# Designing a minibinder for the flagellar basal body rod protein FlgB

Target, FlgB from Planctomycetota: MLSPTNARQPGESMGEWTTRLIESRTTHAVELAARFAEERQRVLAENVANIDTPDHHSRTLDAASFQKSLSRALHAARERGSARVELQGNSQARTDPHGRLRVDPGREPAPNVLFHDGTNARLDALLSDASQNSLTYNVATQLLKNRFDGLLNAIRGRVS

Starting minibinder: MNELEREIDQILESAKRQFDEELDENPSISPELKRRLKKIFAQYLEDVKTLFGVIAKEVEADE

Computed backbone of the complex, before any changes:
């Protein structure tokens, strides 16, 4: 995050301050989505690696639950006038005091079941989830890159 | 449509175009399989759009 404070700065108009808050909040939200997708990819890869491991309990990071907690956190940040997004009410995904994502993947209560006919369906579902998750990561990183490039252009315009 | 929504749409449209073009350039894939793969990928794009739409909705609410 390139904006170090939520507080309105000396000489900053109300409109400038509001715009800076919204841009920082947006960047933080996209960063959290990128980190969640990154961590979820690791969990999905572990599940694939253990697809035929007897008595193994798969781990999960639930994308729908993350989406809901992100929505609530964004709404709450807007009501507080804060640039910081704070994930609440999600045991699998929280924000630490520095605004960084912390995950605690859920544990499937039933262990893996060894079926020839069931293993292929589970593998297909895991690979589908991994593909969708990879796309999520790519979109998030592209959005972050666009914001970084915009900042660099503003700096270069000032120096030239 | 706010700037973030336009940005998301542009990224997803580019991804869709690239995927569709790569499929269409491969003569070994049947037209039926091409259609099915395009439909699956379009579904992934819609799901991803929903996640980032959460963020874009809050930007719109600030306007």
């Amino acid at each position: 995050m390139l904006s170090p404070t939520n507080a309105r700065q000396p000489g900053e108009s109300m409109g400038e301050w509001t715009t800076r808050l919204i841009e920082s909040r947006t960047t933080h939200a996209v960063e959290l989505a990128a980190r969640f997708a990154e961590e979820r990819q690791r969990v999905l890869a572990e599940n694939v690696a253990n697809i035929d491991t007897p008595d193994h309990h798969s781990r999960t990071l639930d994308a729908a639950s993350f989406q809901k907690s992100l929505s609530r956190a964004l709404h709450a940040a807007r009501e507080r006038g804060s640039a910081r997004v704070e994930l609440q009410g999600n045991s699998q995904a929280r924000t630490d005091p520095h605004g960084r994502l912390r995950v605690d993947p859920g544990r499937e209560p039933a262990p893996n079941v060894l079926f020839h006919d069931g293993t292929n369906a589970r593998l297909d579902a895991l690979l589908s989830d991994a593909s969708q998750n990879s796309l999520t990561y790519n979109v998030a990183t592209q959005l972050l890159k666009n914001r970084f490039d915009g900042l660099l252009n503003a700096i270069r315009g000032r120096v030239s | 449509m706010n700037e973030l929504e336009r940005e998301i749409d542009q990224i997803l449209e580019s991804a869709k175009r690239q995927f569709d073009e790569e499929l269409d350039e491969n003569p070994s894939i049947s037209p039926e399989l091409k259609r099915r793969l395009k439909k699956i990928f379009a579904q992934y794009l819609e799901d991803v759009k929903t996640l980032f739409g959460v963020i874009a909705k809050e930007v719109e609410a600030d306007e």

Every structure here is a model, and every binding outcome is predicted from those models rather than measured.

## Step 1: I55M + D62T

I55M + D62T underperforms the starting design, our first baseline, by a wide margin in silico. On the binder's second helix, Ile55 sits against the target's Ala29, Val30, Leu70 and Leu74, while Asp62 forms salt bridges with target Arg25 and Arg78. Methionine is more flexible and threonine is uncharged, but the mutant has no reliable placement to show which matters.

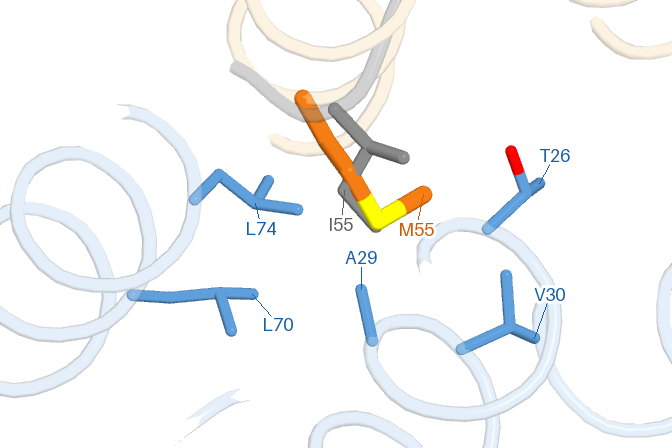
I55M near target Ala29, Val30, Leu70 and Leu74, with the old side chain gray, the new one orange and the target's residues blue. These views use one predicted model apiece and draw its polar contacts as dashes; the text goes by what most predictions agree on, which may be fewer bonds.

## Step 2: E7V + T50N

E7V + T50N is computed to be strongly unfavorable. Glu7, on the binder's first helix, lies against target Leu143, hydrogen-bonds to Asn146 and pairs with Arg147. Valine can make neither polar interaction. Binder Thr50 only grazes target Gln67, but with the complex now uncertain, its replacement cannot be cleared of blame.

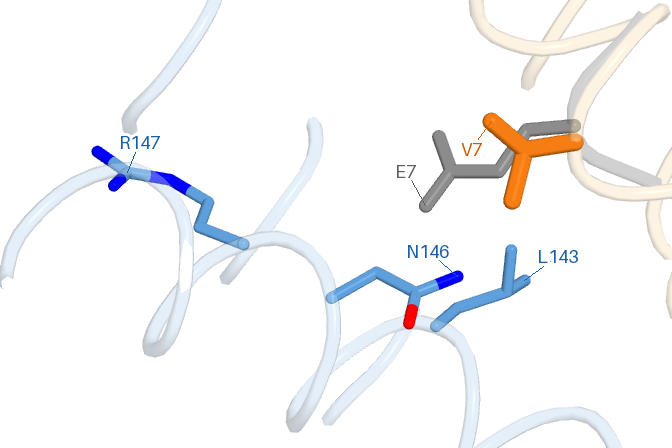
E7V beside target Leu143, Asn146 and Arg147.

## Step 3: E7R + V59W

With E7R + V59W, predicted binding falls far below the baseline. Arginine brings a positive charge toward the target's Arg147, and tryptophan adds bulk where binder Val59 rests on target Ile22. Repulsion and crowding are both plausible, though no dependable binding mode emerges to check them.

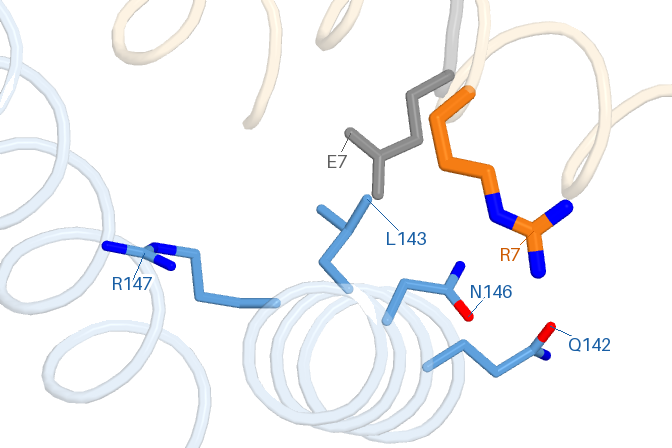
E7R beside target Leu143, Asn146 and Arg147.

## Step 4: Y44H + L51F

Y44H + L51F outperforms the baseline in silico. Binder His44 keeps tyrosine's hydrogen bond to target Ser128 and its packing on Gln132. Phe51 retains leucine's contacts with target Phe66 and Gln67 and also reaches Ala33 and Thr136, suggesting that the ring fills more space between the target's helices. The binder's Thr50 also gains a backbone hydrogen bond to target Gln67. Either mutation could drive the gain, and both enter the baseline.

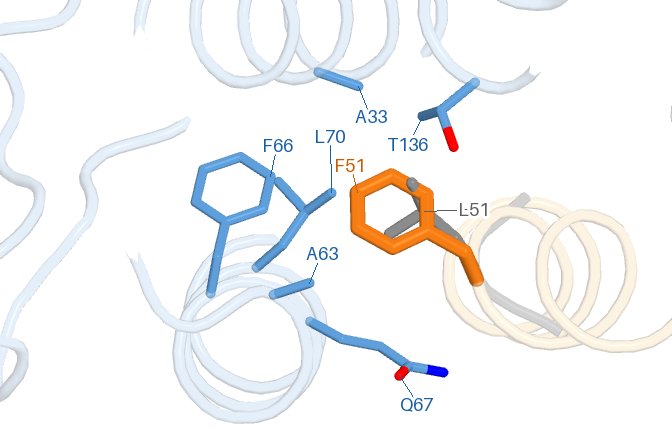
L51F among target Ala33, Phe66, Gln67 and Thr136.

## Step 5: I11R + H44N

I11R + H44N is computed to be highly unfavorable. The binder's Ile11 covers target Val139, Gln142 and Leu143. Arginine gains a hydrogen bond to Asn146 but leaves both hydrophobic partners, probably a poor trade. Meanwhile, binder Asn44 bonds to target Ser131 instead of Ser128, and binder Val48 loses target Val139.

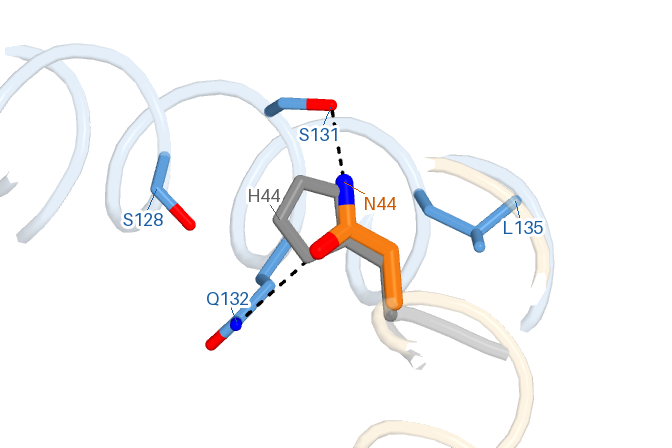
H44N near target Ser128, Ser131 and Gln132.

## Step 6: I11V + A61V

The I11V + A61V design underperforms in silico. Valine is a carbon shorter than isoleucine, and binder Val11 no longer reaches target Leu143, which may explain the decline. At the binder's far end, Val61 gives up alanine's faint contact with target Arg78, and Asp62 stops packing against that arginine.

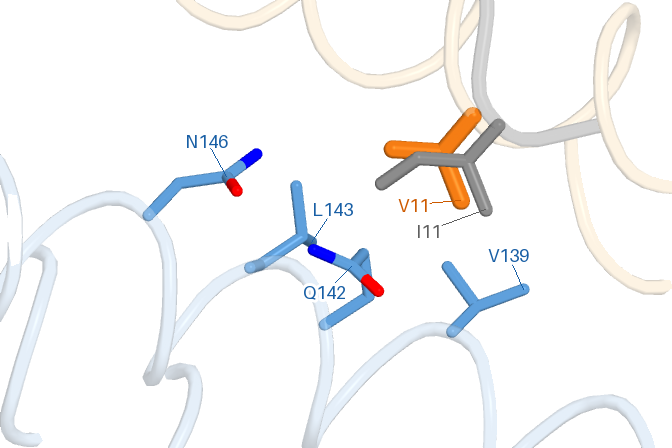
I11V facing target Val139, Gln142 and Leu143.

## Step 7: I8W + I55L

I8W + I55L falls well short of the baseline in silico. Tryptophan is much larger than the binder's Ile8, which touches target Leu143. Leucine branches differently from Ile55 and may fit the target's Ala29 and Val30 less well. Both ideas remain guesses because the binder's position is unresolved.

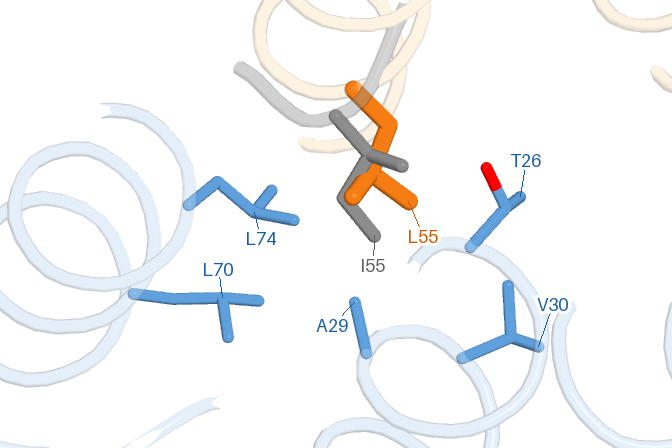
I55L among target Ala29, Val30, Leu70 and Leu74.

## Step 8: E7Y + H44L

E7Y + H44L proves sharply unfavorable in the calculation. Binder Tyr7 still lies against target Leu143 and Asn146, but without glutamate's hydrogen bond or salt bridge. Leu44 cannot bond to target Ser128 and only brushes Gln132 and Leu135. The binder's Asp47 also loses its bond to target Gln132, so this polar patch seems poorly served.

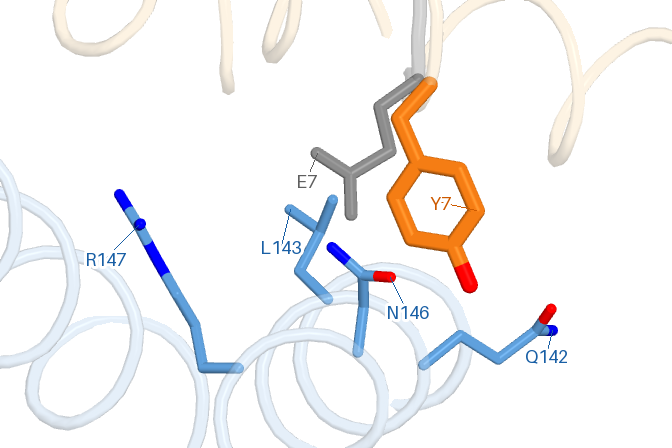
E7Y beside target Leu143, Asn146 and Arg147.

## Step 9: I11Q + H44K

In silico, I11Q + H44K underperforms badly. Binder Lys44 preserves the hydrogen bond to target Ser128, so that bond alone is not enough. Polar Gln11 loses target Leu143, while binder Val48 slips off target Val139 and Asp47 loses its bond to target Gln132. Thinner hydrophobic packing is one likely cost.

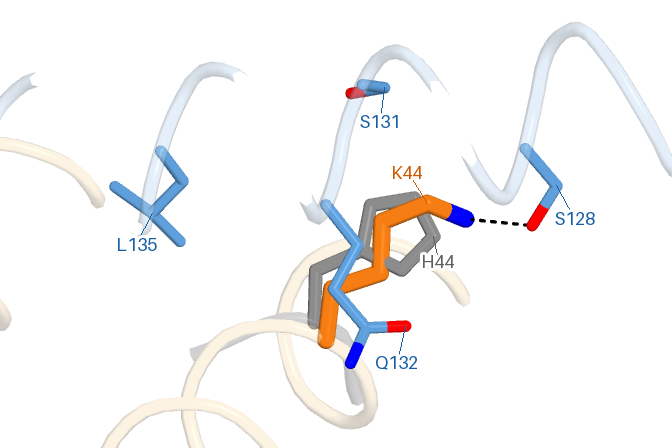
H44K near target Ser128, Ser131 and Gln132.

## Step 10: E58M + V59T

E58M + V59T is computed to be roughly neutral, and the baseline stays. Binder Met58 keeps glutamate's contacts with target Leu74 and His75 and packs against Arg78 in place of a salt bridge. Thr59 touches target Ile22 as well as Thr26. Packing may compensate for the lost charge here.

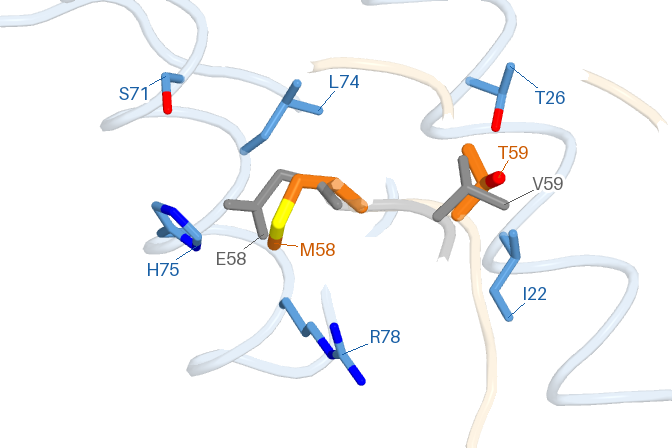
E58M and V59T near target Ile22, Thr26, Leu74, His75 and Arg78.

## Step 11: I11W + V48A

For I11W + V48A, the computed effect is large and unfavorable. Binder Trp11 spreads onto target Leu135 and Asn138 but abandons Leu143. Shrinking binder Val48 to alanine keeps target Leu135 and loses Thr136 and Val139, probably leaving a gap in the middle of the interface.

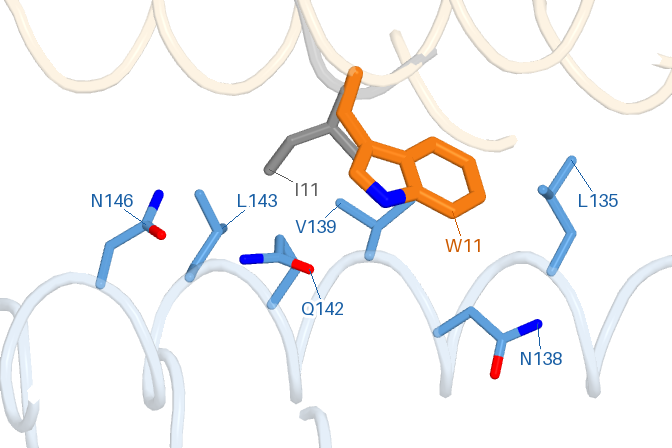
I11W near target Leu135, Asn138, Val139, Gln142 and Leu143.

## Step 12: L4Q + V54H

L4Q + V54H heavily underperforms in silico. The binder's Leu4 only skims target Thr26, Leu143 and Arg147, while Val54 sits against target Gln67 and Ser71. Both replacements are more polar, and histidine is bulkier than valine, but the modeled complex is too uncertain to reveal a cause.

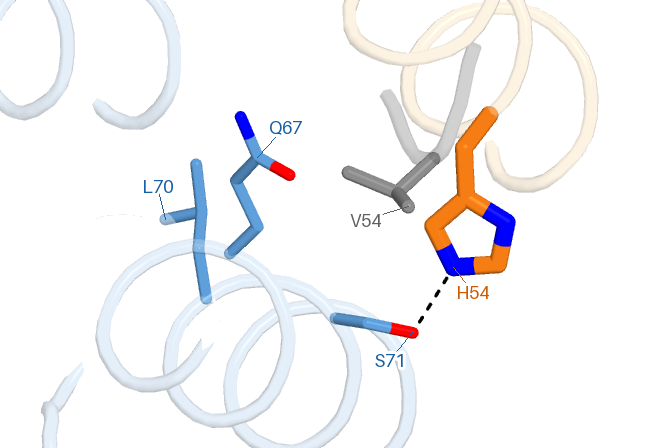
V54H beside target Gln67, Leu70 and Ser71.

## Step 13: H44T + E58L

H44T + E58L is computed to be unfavorable. Binder Thr44 touches target Gln132 but seems too short to bond to Ser128, and Asp47 loses its bond to that glutamine. Leu58 keeps only target Leu74. Since uncharged Met58 was tolerated, position 44 is the likelier problem, though it is not isolated.

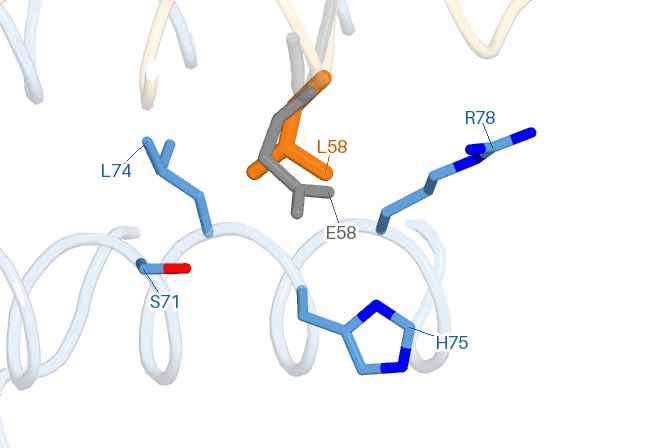
E58L near target Leu74, His75 and Arg78.

## Step 14: S14N + E58D

Predicted binding hardly moves with S14N + E58D, so neither is kept. Binder position 14 has no lasting target contact before or after. The shorter Asp58 gives up target His75 but forms salt bridges with both Arg25 and Arg78. That added pairing brings no evident net gain.

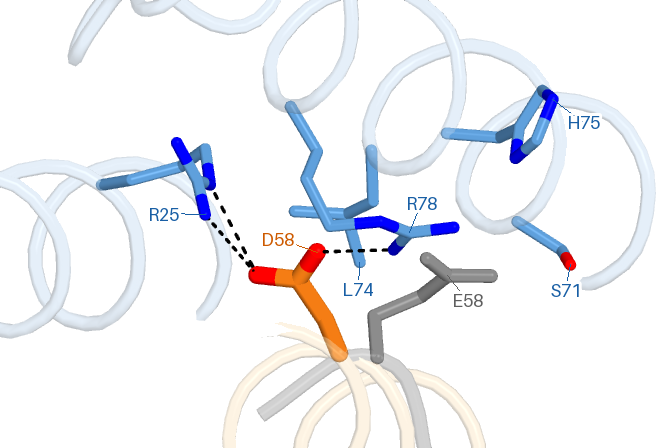
E58D near target Arg25, Leu74 and Arg78.

## Step 15: E7Q + F51L

E7Q + F51L about matches the baseline in silico and is not adopted. Binder Gln7 keeps only target Leu143. Leu51 withdraws from target Ala33 and Thr136, though neighboring Phe52 picks up Ala33. Apparently neither Glu7's polar bonds nor the Phe51 ring is indispensable, which hints that His44 contributed to the gain in step 4.

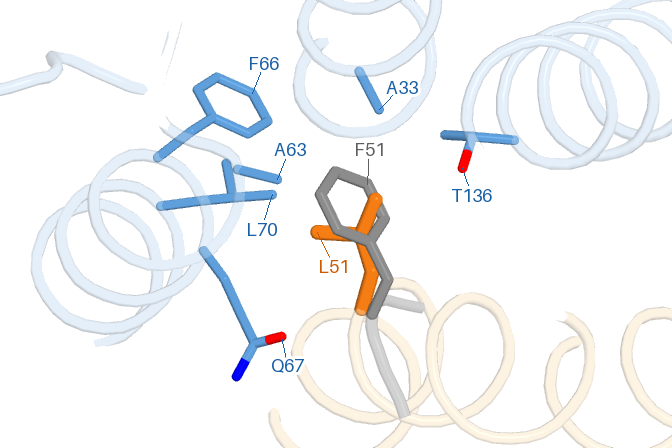
F51L among target Ala33, Phe66, Gln67 and Thr136.

## Step 16: L4H + F51P

The calculation finds L4H + F51P severely unfavorable, with no trustworthy arrangement of the two chains. Proline removes the ring lying against target Phe66 and cannot donate a backbone hydrogen bond, so it may kink the binder's second helix. Histidine at the lightly engaged position 4 could also contribute.

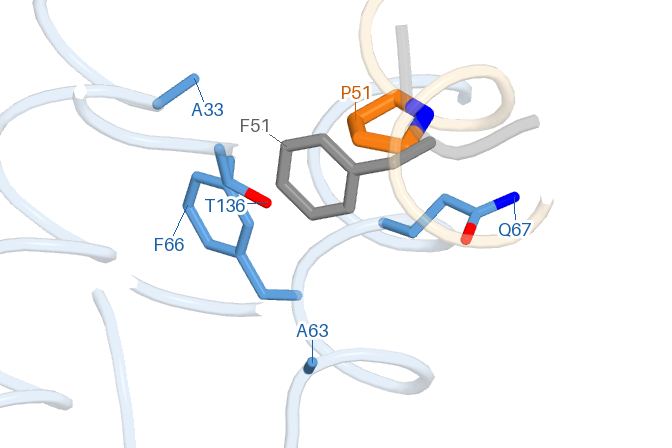
F51P among target Ala33, Phe66, Gln67 and Thr136.

## Step 17: A42L + D62S

A42L + D62S is computed to be favorable, and both join the baseline. Binder Ser62 stays against target Ile22 but exchanges aspartate's salt bridges for a hydrogen bond to Arg25, while Val59 regains target Ile22. Position 42 has no steady target contact with either side chain. The contacts do not readily explain the gain, and leucine might act within the binder itself.

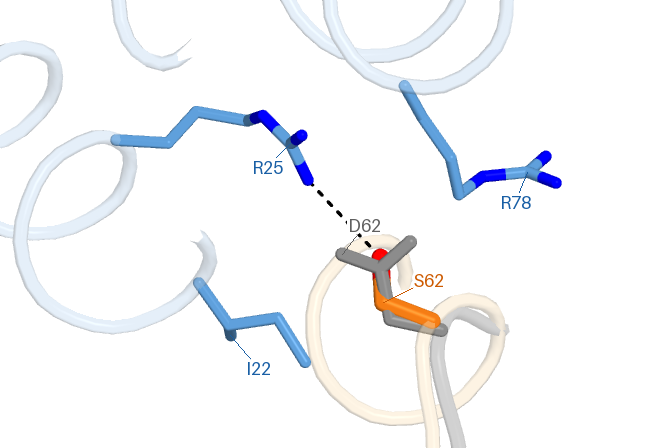
D62S near target Ile22, Arg25 and Arg78.

## Step 18: D47N + E58D

D47N + E58D outperforms the updated baseline in silico and is carried forward. Binder Asn47 keeps the hydrogen bond to target Gln132 without a charge. Asp58 pairs with target Arg25 and Arg78, as it did in the neutral step 14. That pairing may matter more now that binder Asp62 is gone, or the benefit may come from Asn47.

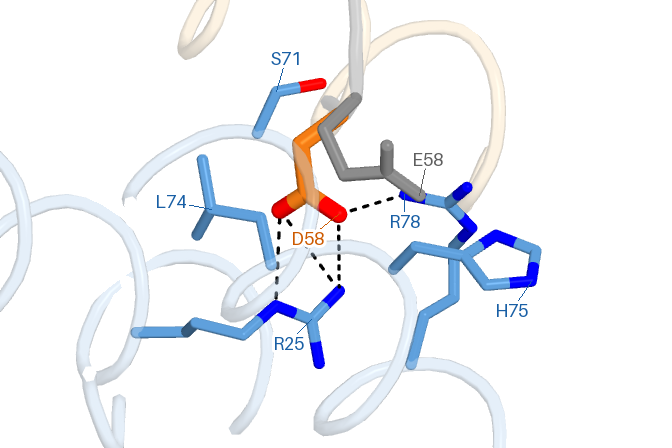
E58D near target Arg25, Leu74 and Arg78.

## Step 19: H44L + D58E

H44L + D58E underperforms steeply in silico. Binder Leu44 touches target Gln132 but cannot bond to Ser128. Glu58 regains target His75 and keeps Arg78 while losing Arg25. Earlier baselines carried Glu58, and both Leu44 designs fare poorly, so suspicion falls mainly on the leucine.

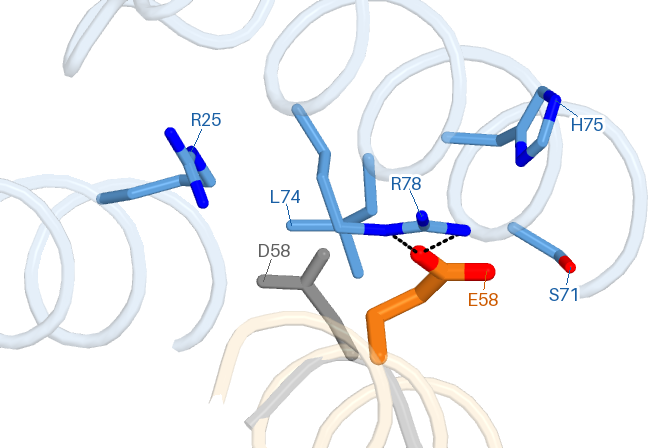
D58E near target Arg25, Leu74, His75 and Arg78.

## The final design

The best design comes from step 18 and carries A42L + Y44H + D47N + L51F + E58D + D62S. It far outperforms the start in silico, with a confidently modeled interface.

Final minibinder: MNELEREIDQILESAKRQFDEELDENPSISPELKRRLKKIFLQHLENVKTFFGVIAKDVEASE

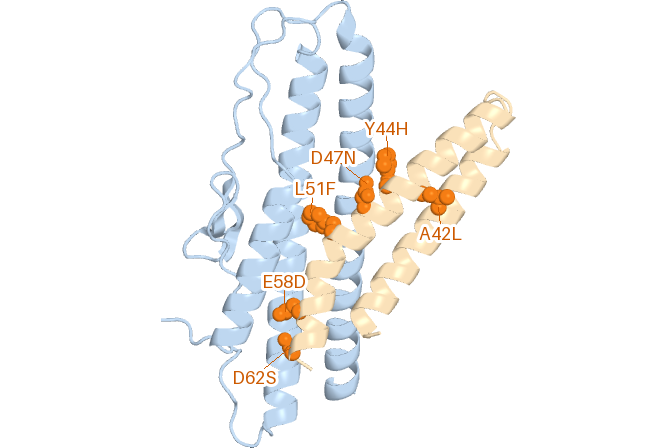
The final complex, with the target pale blue, the binder pale orange and side chains that differ from the start as orange spheres.

## What FlgB wants from a binder

Mutations came in pairs, so single-position preferences are inferences. The predictions favor a hydrophobic face built from binder Ile8, Ile11, Phe41, Leu45, Val48 and Phe52, covering target Leu135, Val139 and Leu143. Isoleucine looks best at 11, where every replacement loses Leu143. Further along, phenylalanine or leucine at binder position 51 suits target Phe66, and the compact, branched Val54 and Ile55 suit the surface around target Leu70.

At the polar patch, the models favor binder His44 bonding to target Ser128 and Asn47 bonding to target Gln132. Near target Arg25 and Arg78, the favored combination is Asp58 with a small, neutral Ser62. Binder Glu7 complements target Asn146 and Arg147, although glutamine appears tolerated.

The predictions argue against leucine at binder position 44, polar or oversized side chains at 11, shrinking Val48, positive charge facing target Arg147, and proline within the second helix.